User: The target is the POTRA domain of cell division protein FtsQ from Zymomonas mobilis subsp. mobilis.

Target sequence: FSVRHVEIVGLHHMDRQAIYDIASTQQNLAMPLVDLNAIRDRLLRFGWIEDARVSRRWPDTLVVDIVER

Starting antibody Fv, numbered sequentially along each chain: VH: QVQLVQSGAEVKKPGASVKVSCKASGYTFLDYNINWMRQAPGQGLEWMGWIVPGKRVTTYADKFQGRVTFTLDTSISTAYMELSRLRSDDTAVYYCAREVAKGNKEYLDYWGQGTLVTVSS VL: DVVMTQSPLSLPVTLGQPASISCRSSQSLVSSLGNNFLHWYLQKPGQSPQLLIYLGSNRFSGVPDRFSGSGSGTDFTLKISRVEAEDVGVYYCMQDLYSPLTFGQGTKLEIK

The predicted pose of the binder on its target:
Amino acid sequence: FSVRHVEIVGLHHMDRQAIYDIASTQQNLAMPLVDLNAIRDRLLRFGWIEDARVSRRWPDTLVVDIVER
Amino acid sequence: QVQLVQSGAEVKKPGASVKVSCKASGYTFLDYNINWMRQAPGQGLEWMGWIVPGKRVTTYADKFQGRVTFTLDTSISTAYMELSRLRSDDTAVYYCAREVAKGNKEYLDYWGQGTLVTVSS
Amino acid sequence: DVVMTQSPLSLPVTLGQPASISCRSSQSLVSSLGNNFLHWYLQKPGQSPQLLIYLGSNRFSGVPDRFSGSGSGTDFTLKISRVEAEDVGVYYCMQDLYSPLTFGQGTKLEIK
Repeated sequence: FSVRHVEIVGLHHMDRQAIYDIASTQQNLAMPLVDLNAIRDRLLRFGWIEDARVSRRWPDTLVVDIVER
Repeated sequence: QVQLVQSGAEVKKPGASVKVSCKASGYTFLDYNINWMRQAPGQGLEWMGWIVPGKRVTTYADKFQGRVTFTLDTSISTAYMELSRLRSDDTAVYYCAREVAKGNKEYLDYWGQGTLVTVSS
Repeated sequence: DVVMTQSPLSLPVTLGQPASISCRSSQSLVSSLGNNFLHWYLQKPGQSPQLLIYLGSNRFSGVPDRFSGSGSGTDFTLKISRVEAEDVGVYYCMQDLYSPLTFGQGTKLEIK
């Protein structure tokens, strides 16, 4: 199964498109091949993101859970 | 004025370790990331990895994984890069650089002056 | 790894004449929000790199307006409208959309 959806949880003030932009660099990869830690680490570089969790929801969805600063 | 001041030149033997410091001033240290690069004599630039102060997140380039460690002393606004099991092809100028990562924009803006590390038998 | 290819690698220029440097990436550097994660640096002789252009076309603070960046996706250009003596050095493009961050080989600009 390939990644087809990115679901973003926890945004209240910031643009969802910014998170999609970061996470979509691995879209169309097979779900087991996605490097969840790489996505999380890239998200955590941004000062407006206090914390992030990235997980798989099978068969085709990445869930990105954001805590805003 | 944003400034990154690095430690002085080092001469090392193969198999040793080196630790380079990068002291930041002119900005809030925890608000910006630090990247490390190196440049062998007469060659181009090579990225070694980054550290996110305050979140304790590091990423090392695969080439250096297992040999490089990034650390911080936030009380003196200083980042460190330690490279172990040195080889002659680790001879290079090592740079730290500040990274802006705000909104959806990311780039390296200010660089340290560089630290020459020479590895010779 | 994203390969960054610069052209030319050596660029002799007469003072006051324009110069143009090309950078091509092996993968698109444009994000879904339209930002190009491609940056240009100048390393003057004996100095560390300094930022000239960030995100494809934005001049960094203090950079003269004779420097401009253009391009999108995989093809990028740095232009200097009138080369001055202080512009001598090695120019690098760099991408930071994908890990590892990668640099072009450098273009050495010299006054002939």

All structures and changes in binding here are computed predictions, not measurements.

VL S31 hydrogen-bonds to target D21. Does VL S31→T make the binder stick better?

Advisor: No, predicted binding stays roughly where it was. Threonine hydrogen-bonds to target D15 and rests against A18, apparently trading one polar contact for another. The starting design remains the current lead.

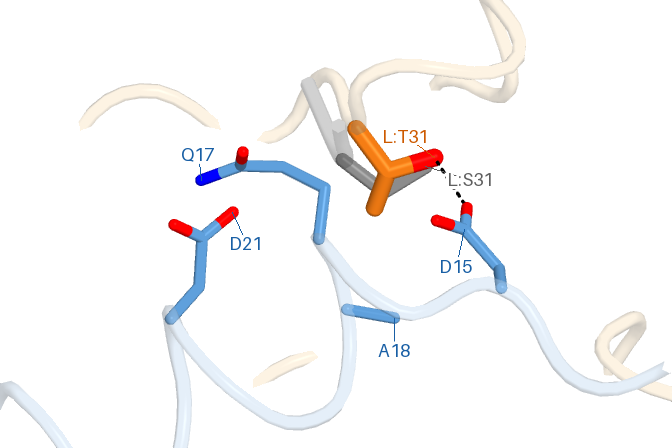
VL S31→T near target D15, Q17, A18 and D21, with the old side chain gray, the new one orange and target residues blue. Throughout, dashed lines are the polar contacts of just the one model drawn; some don't hold up in repeat predictions, and the text doesn't count them.

User: VH V57 lies against target D41, the VH G103 backbone bonds to target W48, and VL F37 grazes target R42. Would VH V57→R/VH G103→W/VL F37→W be a step backward?

Advisor: Yes, predicted binding worsens. No reliable pose emerges. Two bulky tryptophans may be hard to accommodate, but no single replacement can be blamed.

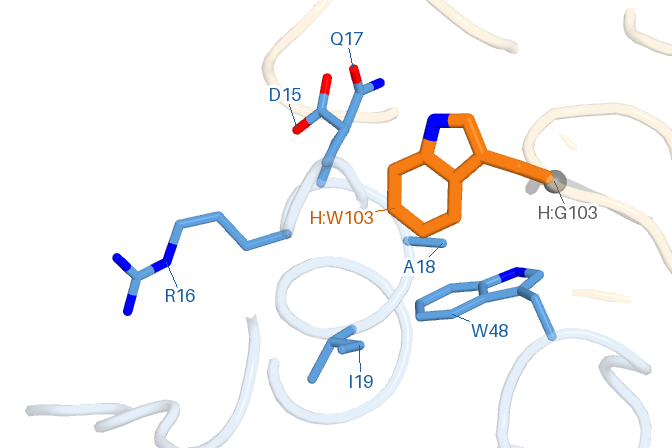
VH G103→W with target D15 through I19 and W48.

User: VH N104 only brushes target A18, D21 and F46. Will VH N104→G let the binder engage more strongly?

Advisor: No, less strongly in the prediction, and the pose is uncertain. A second glycine beside VH G103 may leave CDR-H3 too flexible.

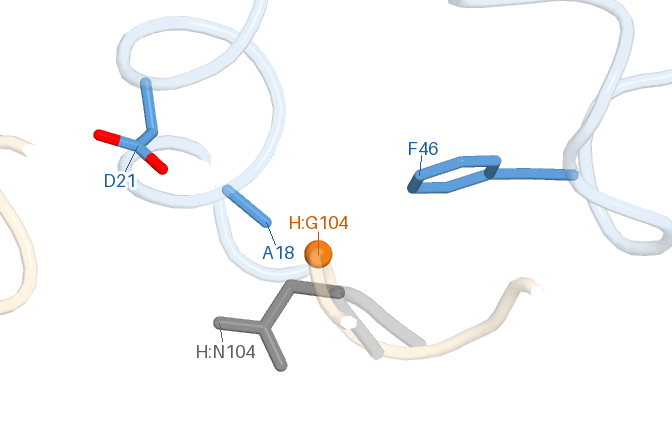
VH N104→G with target A18, D21 and F46.

User: VH G54 has no steady contact, VH K55 bonds to the target backbone at L44, F46 and I49, and VL S32 bonds to target D21. Suppose VH G54→M/VH K55→N/VL S32→G were introduced. What would happen?

Advisor: Binding would be expected to weaken. There is no dependable pose to inspect, though asparagine may be too short to reach the backbone as lysine does.

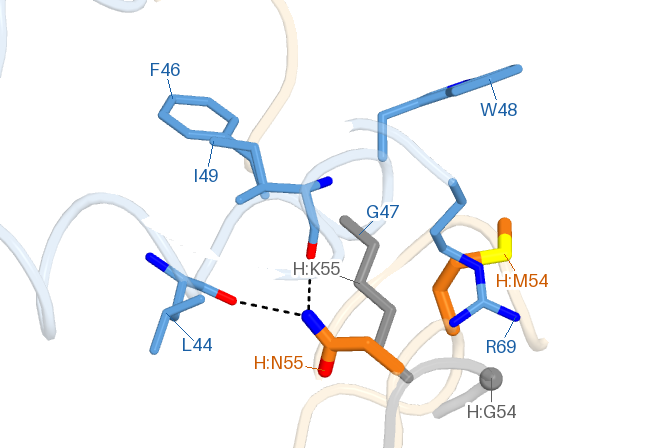
VH G54→M/VH K55→N near target L44, F46, I49 and R69.

User: VH V57 touches target D41, and VH N104 skims target A18, D21 and F46. Is the VH V57→R/VH N104→S variant a stronger binder than the current lead?

Advisor: Yes, it is predicted to be far stronger, and it becomes the current lead. The pose shifts, with VH R57 lying against target L44 and hydrogen-bonding to the backbone of L44, F46 and I49. VH K55 gives up its bonds to the first two. VH S104 sits against target A18, and CDR-L1 gains contacts with target Y20, D21 and S24.

Arginine can donate several hydrogen bonds at once, which plausibly suits exposed backbone carbonyls, but this step does not separate the two replacements.

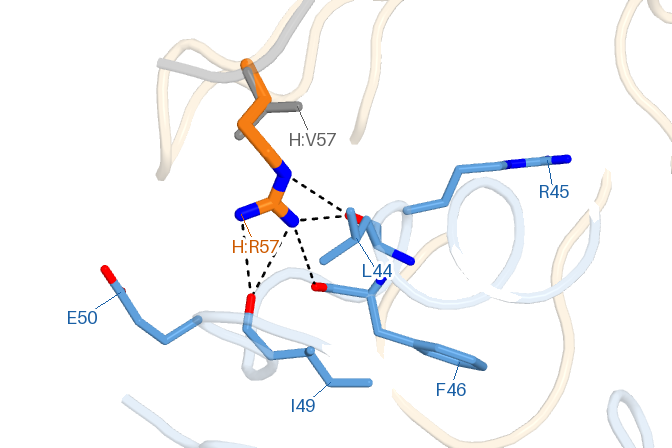
VH V57→R with target L44, R45, F46, I49 and E50.

User: VH K55 now forms a salt bridge with target E50 beside R69, VH G103 grazes target F46, and VL L33 covers target Q17, Y20 and D21. Does VH K55→R/VH G103→I/VL L33→G improve the grip?

Advisor: No, it makes predicted binding far worse, with no trustworthy pose. The charge at VH 55 is preserved, so arginine's shape, added bulk in CDR-H3 or lost leucine packing could be responsible.

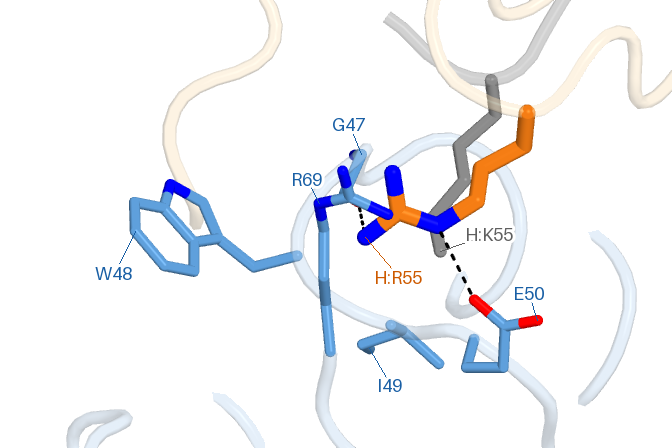
VH K55→R with target G47 through E50 and R69.

User: VH A101 lightly touches target R45, F46 and G47, as VL V30 does target T25. Would VH A101→V/VL V30→S set the binder back?

Advisor: Probably, as the prediction leans toward weaker binding. Both new side chains still make only glancing contact. VL L101 gains packing against target R45, but VL D96 loses its salt bridge and backbone bond to that arginine, which may cost more.

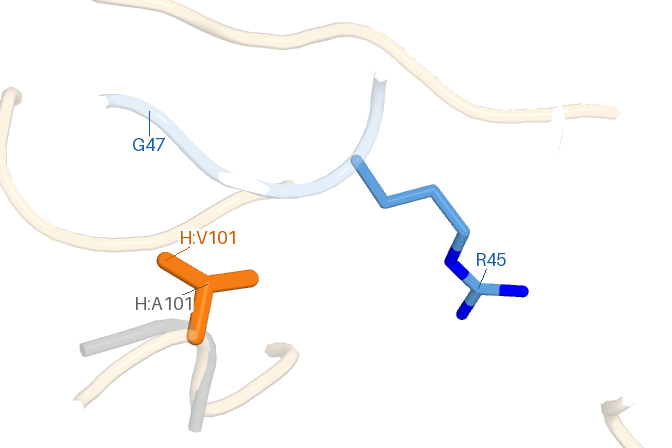
VH A101→V with target R45 and G47.

User: VH G54 lacks a steady partner, VH E99 forms a salt bridge with target R45, and VH A101 skims target R45 through G47. Will VH G54→M/VH E99→D/VH A101→V engage the target more strongly?

Advisor: Yes, slightly more strongly as modelled, making this the current lead. VH M54 leans on target R69, VH D99 keeps the salt bridge, and VH V101 packs against target R45 and F46. VH V52 also meets target R45. Snugger packing around the two arginines may help, though no one replacement can take the credit.

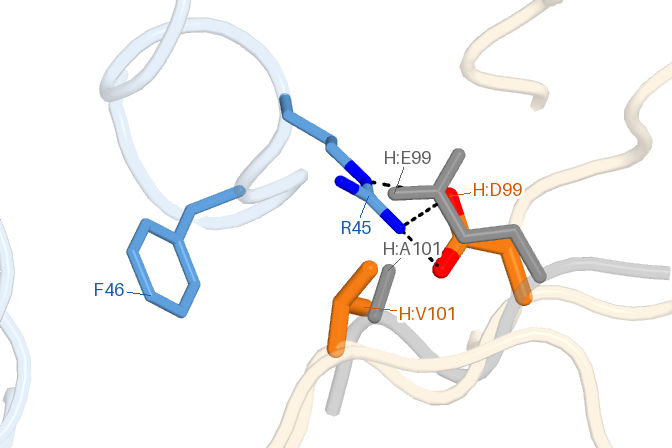
VH E99→D/VH A101→V with target R45 and F46.

User: VH M54 touches target R69, VH R57 holds the target backbone, and VL L33 covers target Q17, Y20 and D21. Suppose the binder carried VH M54→W/VH R57→M/VL L33→Y. How would it fare?

Advisor: Predicted binding would weaken greatly. Tryptophan bonds to the target G47 backbone, and tyrosine still touches target Q17 and Y20. Methionine stays against target L44 but cannot donate arginine's hydrogen bonds. That loss may contribute, along with broken salt bridges from VH K55 to target E50 and from VH E106 to target R42.

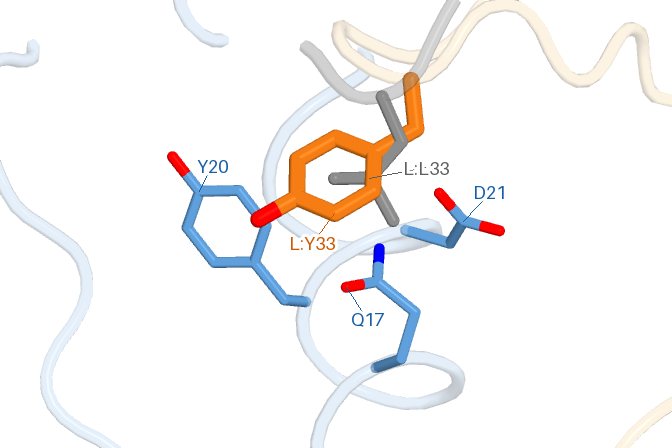
VL L33→Y with target Q17, Y20 and D21.

User: VH M54 rests on target R69, VH K55 pairs with target E50, and VL D96 bonds to target R42 and R45. Is VH M54→L/VH K55→T/VL D96→G stronger than the current lead?

Advisor: No, it is computed to be far weaker, and its placement is unclear. Removing two salt-bridging side chains is a plausible cause.

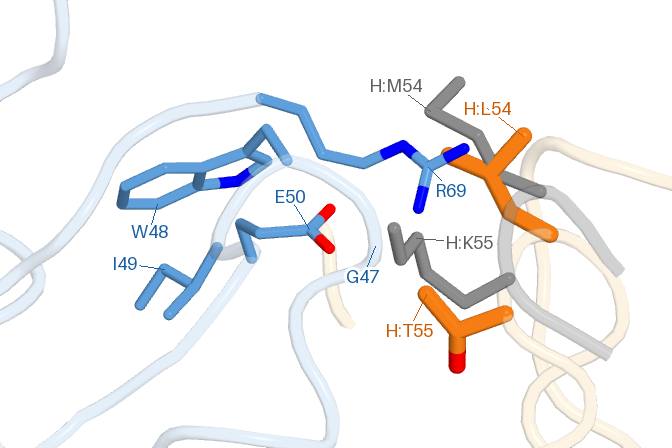
VH M54→L/VH K55→T with target G47 through E50 and R69.

User: VH K55 pairs with target E50 and lies along R69. Does VH K55→T alone make the binder stick better?

Advisor: No, it makes predicted binding far worse, so this replacement is enough for a large loss. No reliable pose confirms why, but short, neutral threonine cannot supply the salt bridge.

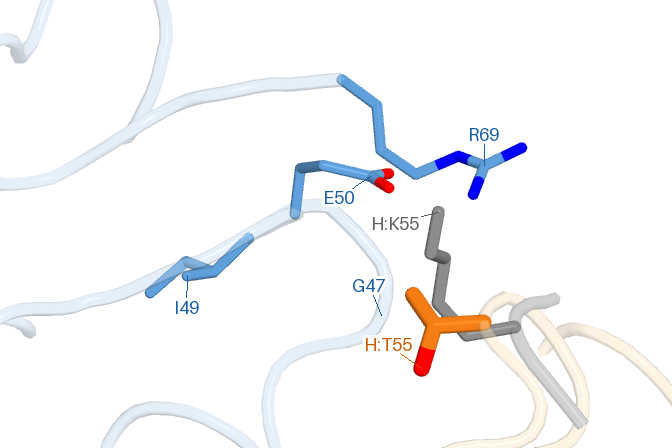
VH K55→T with target G47, I49, E50 and R69.

User: With VH K55 contacting target E50 and R69, and VL L97 against target T25, would VH K55→Y/VL L97→Q be a step backward?

Advisor: Yes, modelled binding worsens sharply. Tyrosine lies against target I49, E50 and R69, and glutamine hydrogen-bonds to target R42. These contacts apparently fail to offset the missing salt bridge and the loss of several CDR-L1 contacts.

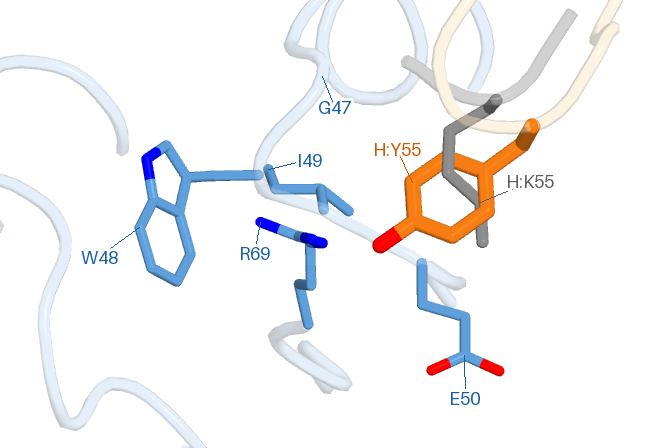
VH K55→Y with target G47 through E50 and R69.

User: VL S32 touches target Y20, hydrogen-bonds to Q27, and bonds through its backbone to S24. Will VL S32→G let the binder engage more strongly?

Advisor: Yes, slightly more strongly by prediction, and it becomes the current lead. Glycine keeps only the backbone bond to target S24, so the contacts do not explain the gain. The loop may settle more easily with glycine.

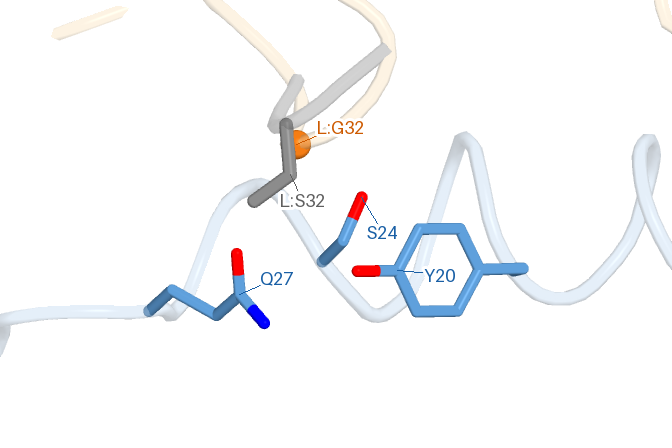
VL S32→G with target Y20, S24 and Q27.

User: VL V30 grazes target T25. Suppose VL V30→S were introduced alone. What would happen to binding?

Advisor: Little change is predicted, and the current lead stays. Serine also just brushes target T25, suggesting that neither side chain contributes much.

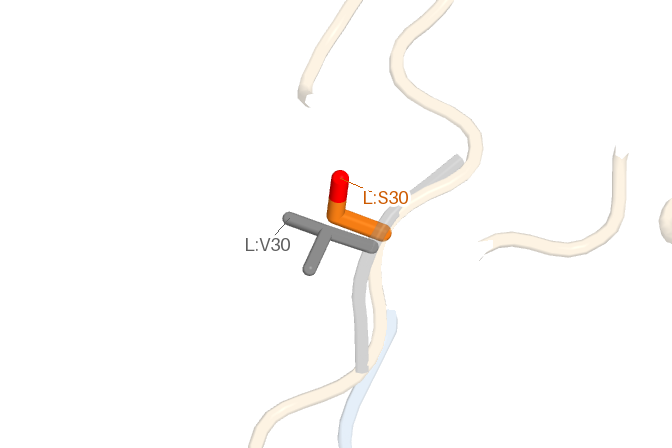
VL V30→S, with no target residue close enough to draw.

User: VH Y107 skims target R45, VL L33 lies against target Y20 and D21, and VL F37 covers target D21, I22 and T25. Is VH Y107→E/VL L33→Y/VL F37→H a stronger binder?

Advisor: No, it is predicted to be far weaker and has no well-defined pose. More polar rings may fit the target helix poorly, but the added negative charge could also matter.

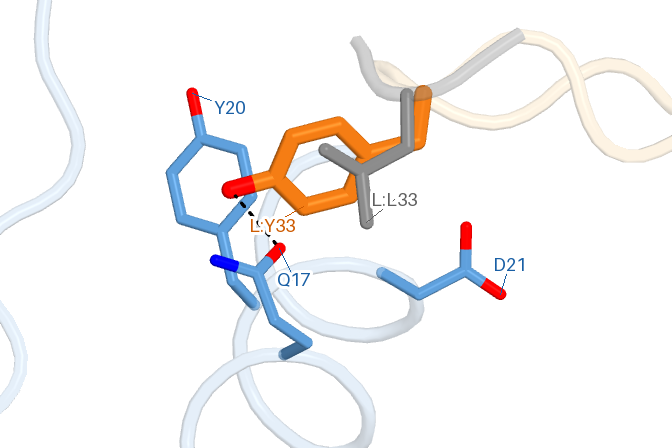
VL L33→Y beside target Q17, Y20 and D21.

User: VH K55 pairs with target E50, VL V30 brushes target T25, and the VL G32 backbone bonds to target S24. Does VH K55→T/VL V30→L/VL G32→S improve binding?

Advisor: No, computed binding is far worse, and the pose is unresolved. VH K55→T is the likeliest cause, given its effect alone, while restoring serine undoes a slight gain.

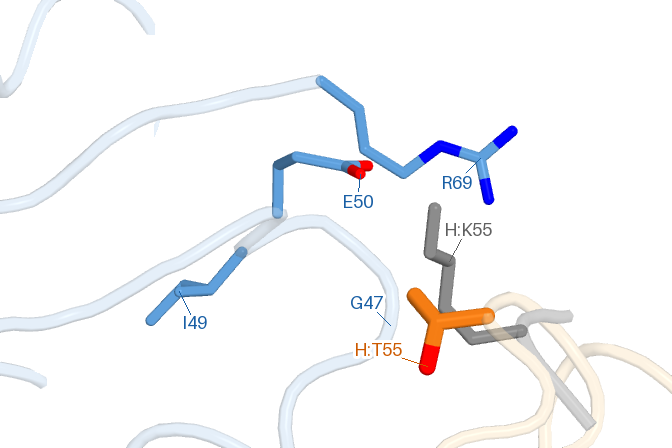
VH K55→T beside target G47, I49, E50 and R69.

User: VH D99 forms a salt bridge with target R45, and VL S31 hydrogen-bonds to target D21. Would VH D99→M/VL S31→T be a setback?

Advisor: Yes, predicted binding worsens greatly. Threonine keeps the bond to target D21 and adds packing on T25, whereas methionine hardly contacts target R45. The lost charge pair is the likelier cause, since VL S31→T alone changes little, albeit in the starting design.

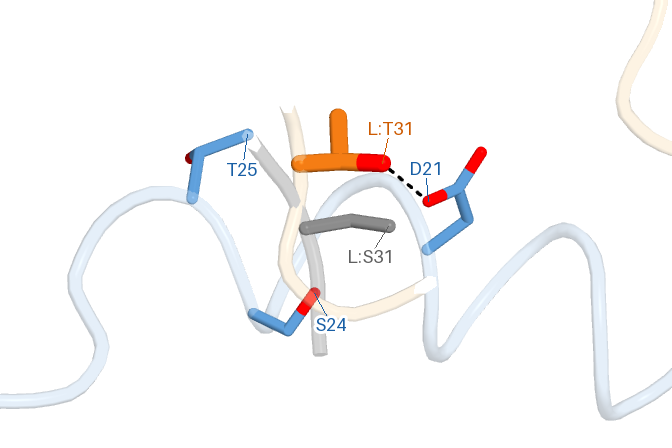
VL S31→T with target D21, S24 and T25.

User: VH M54 touches target G47 and R69, VH R57 bonds to the target backbone at L44, F46 and I49, and VL F37 covers target D21, I22 and T25. Will VH M54→Q/VH R57→F/VL F37→R engage more strongly?

Advisor: No, far less strongly according to the prediction, with no reliable pose. Phenylalanine cannot make arginine's hydrogen bonds, and VL R37 puts a charge where a ring had packed. Either could hurt.

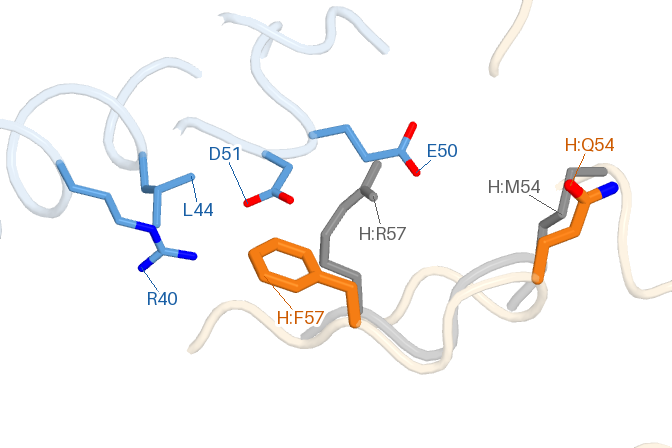
VH M54→Q/VH R57→F with target R40, L44, E50 and D51.

User: Which design is best overall, and what does this target want from a binder?

Advisor: The best carries VH G54→M/VH V57→R/VH E99→D/VH A101→V/VH N104→S/VL S32→G. It is predicted to bind far better than the start, with a confidently modelled interface.

Its sequence: VH: QVQLVQSGAEVKKPGASVKVSCKASGYTFLDYNINWMRQAPGQGLEWMGWIVPMKRRTTYADKFQGRVTFTLDTSISTAYMELSRLRSDDTAVYYCARDVVKGSKEYLDYWGQGTLVTVSS VL: DVVMTQSPLSLPVTLGQPASISCRSSQSLVSGLGNNFLHWYLQKPGQSPQLLIYLGSNRFSGVPDRFSGSGSGTDFTLKISRVEAEDVGVYYCMQDLYSPLTFGQGTKLEIK

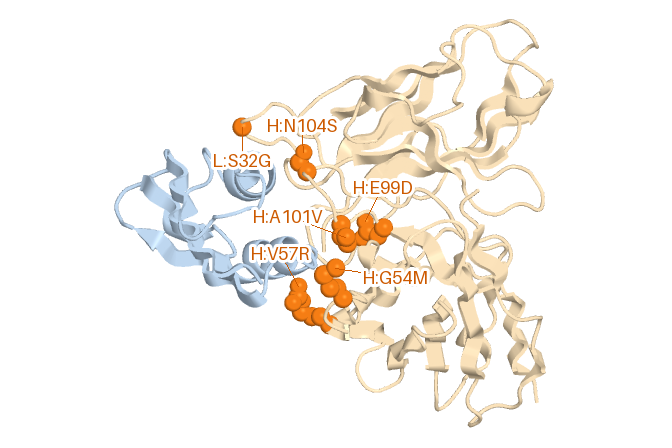
The whole final complex, with the target pale blue, the binder pale orange and side chains that differ from the start as orange spheres.

The predictions favor acidic side chains around target R45, supplied by VH D99, VH E106 and VL D96, with VH E106 also pairing with target R42. VH W50 and VH V52 add nonpolar packing against target R45.

In CDR-H2 they favor long, basic side chains: VH R57 for the target backbone at L44, F46 and I49, and VH K55 for target E50. The lysine has the most direct support, from a single replacement. Beside it, VH M54 packs against target G47 and R69.

Along the target helix from A18 to T25, the favored design combines small residues at VH S104 and VL G32, hydrogen bonds to target D21 from VL S31 and VL N35, and hydrophobic packing from VL L33 and VL F37.

The predictions argue against replacing VH K55 or putting glycine at VH 104. On the less direct evidence of combined replacements, they also disfavor bulk at VH 103, swapping out VL L33 or VL F37, losing VH R57, and removing the acids that face target R45.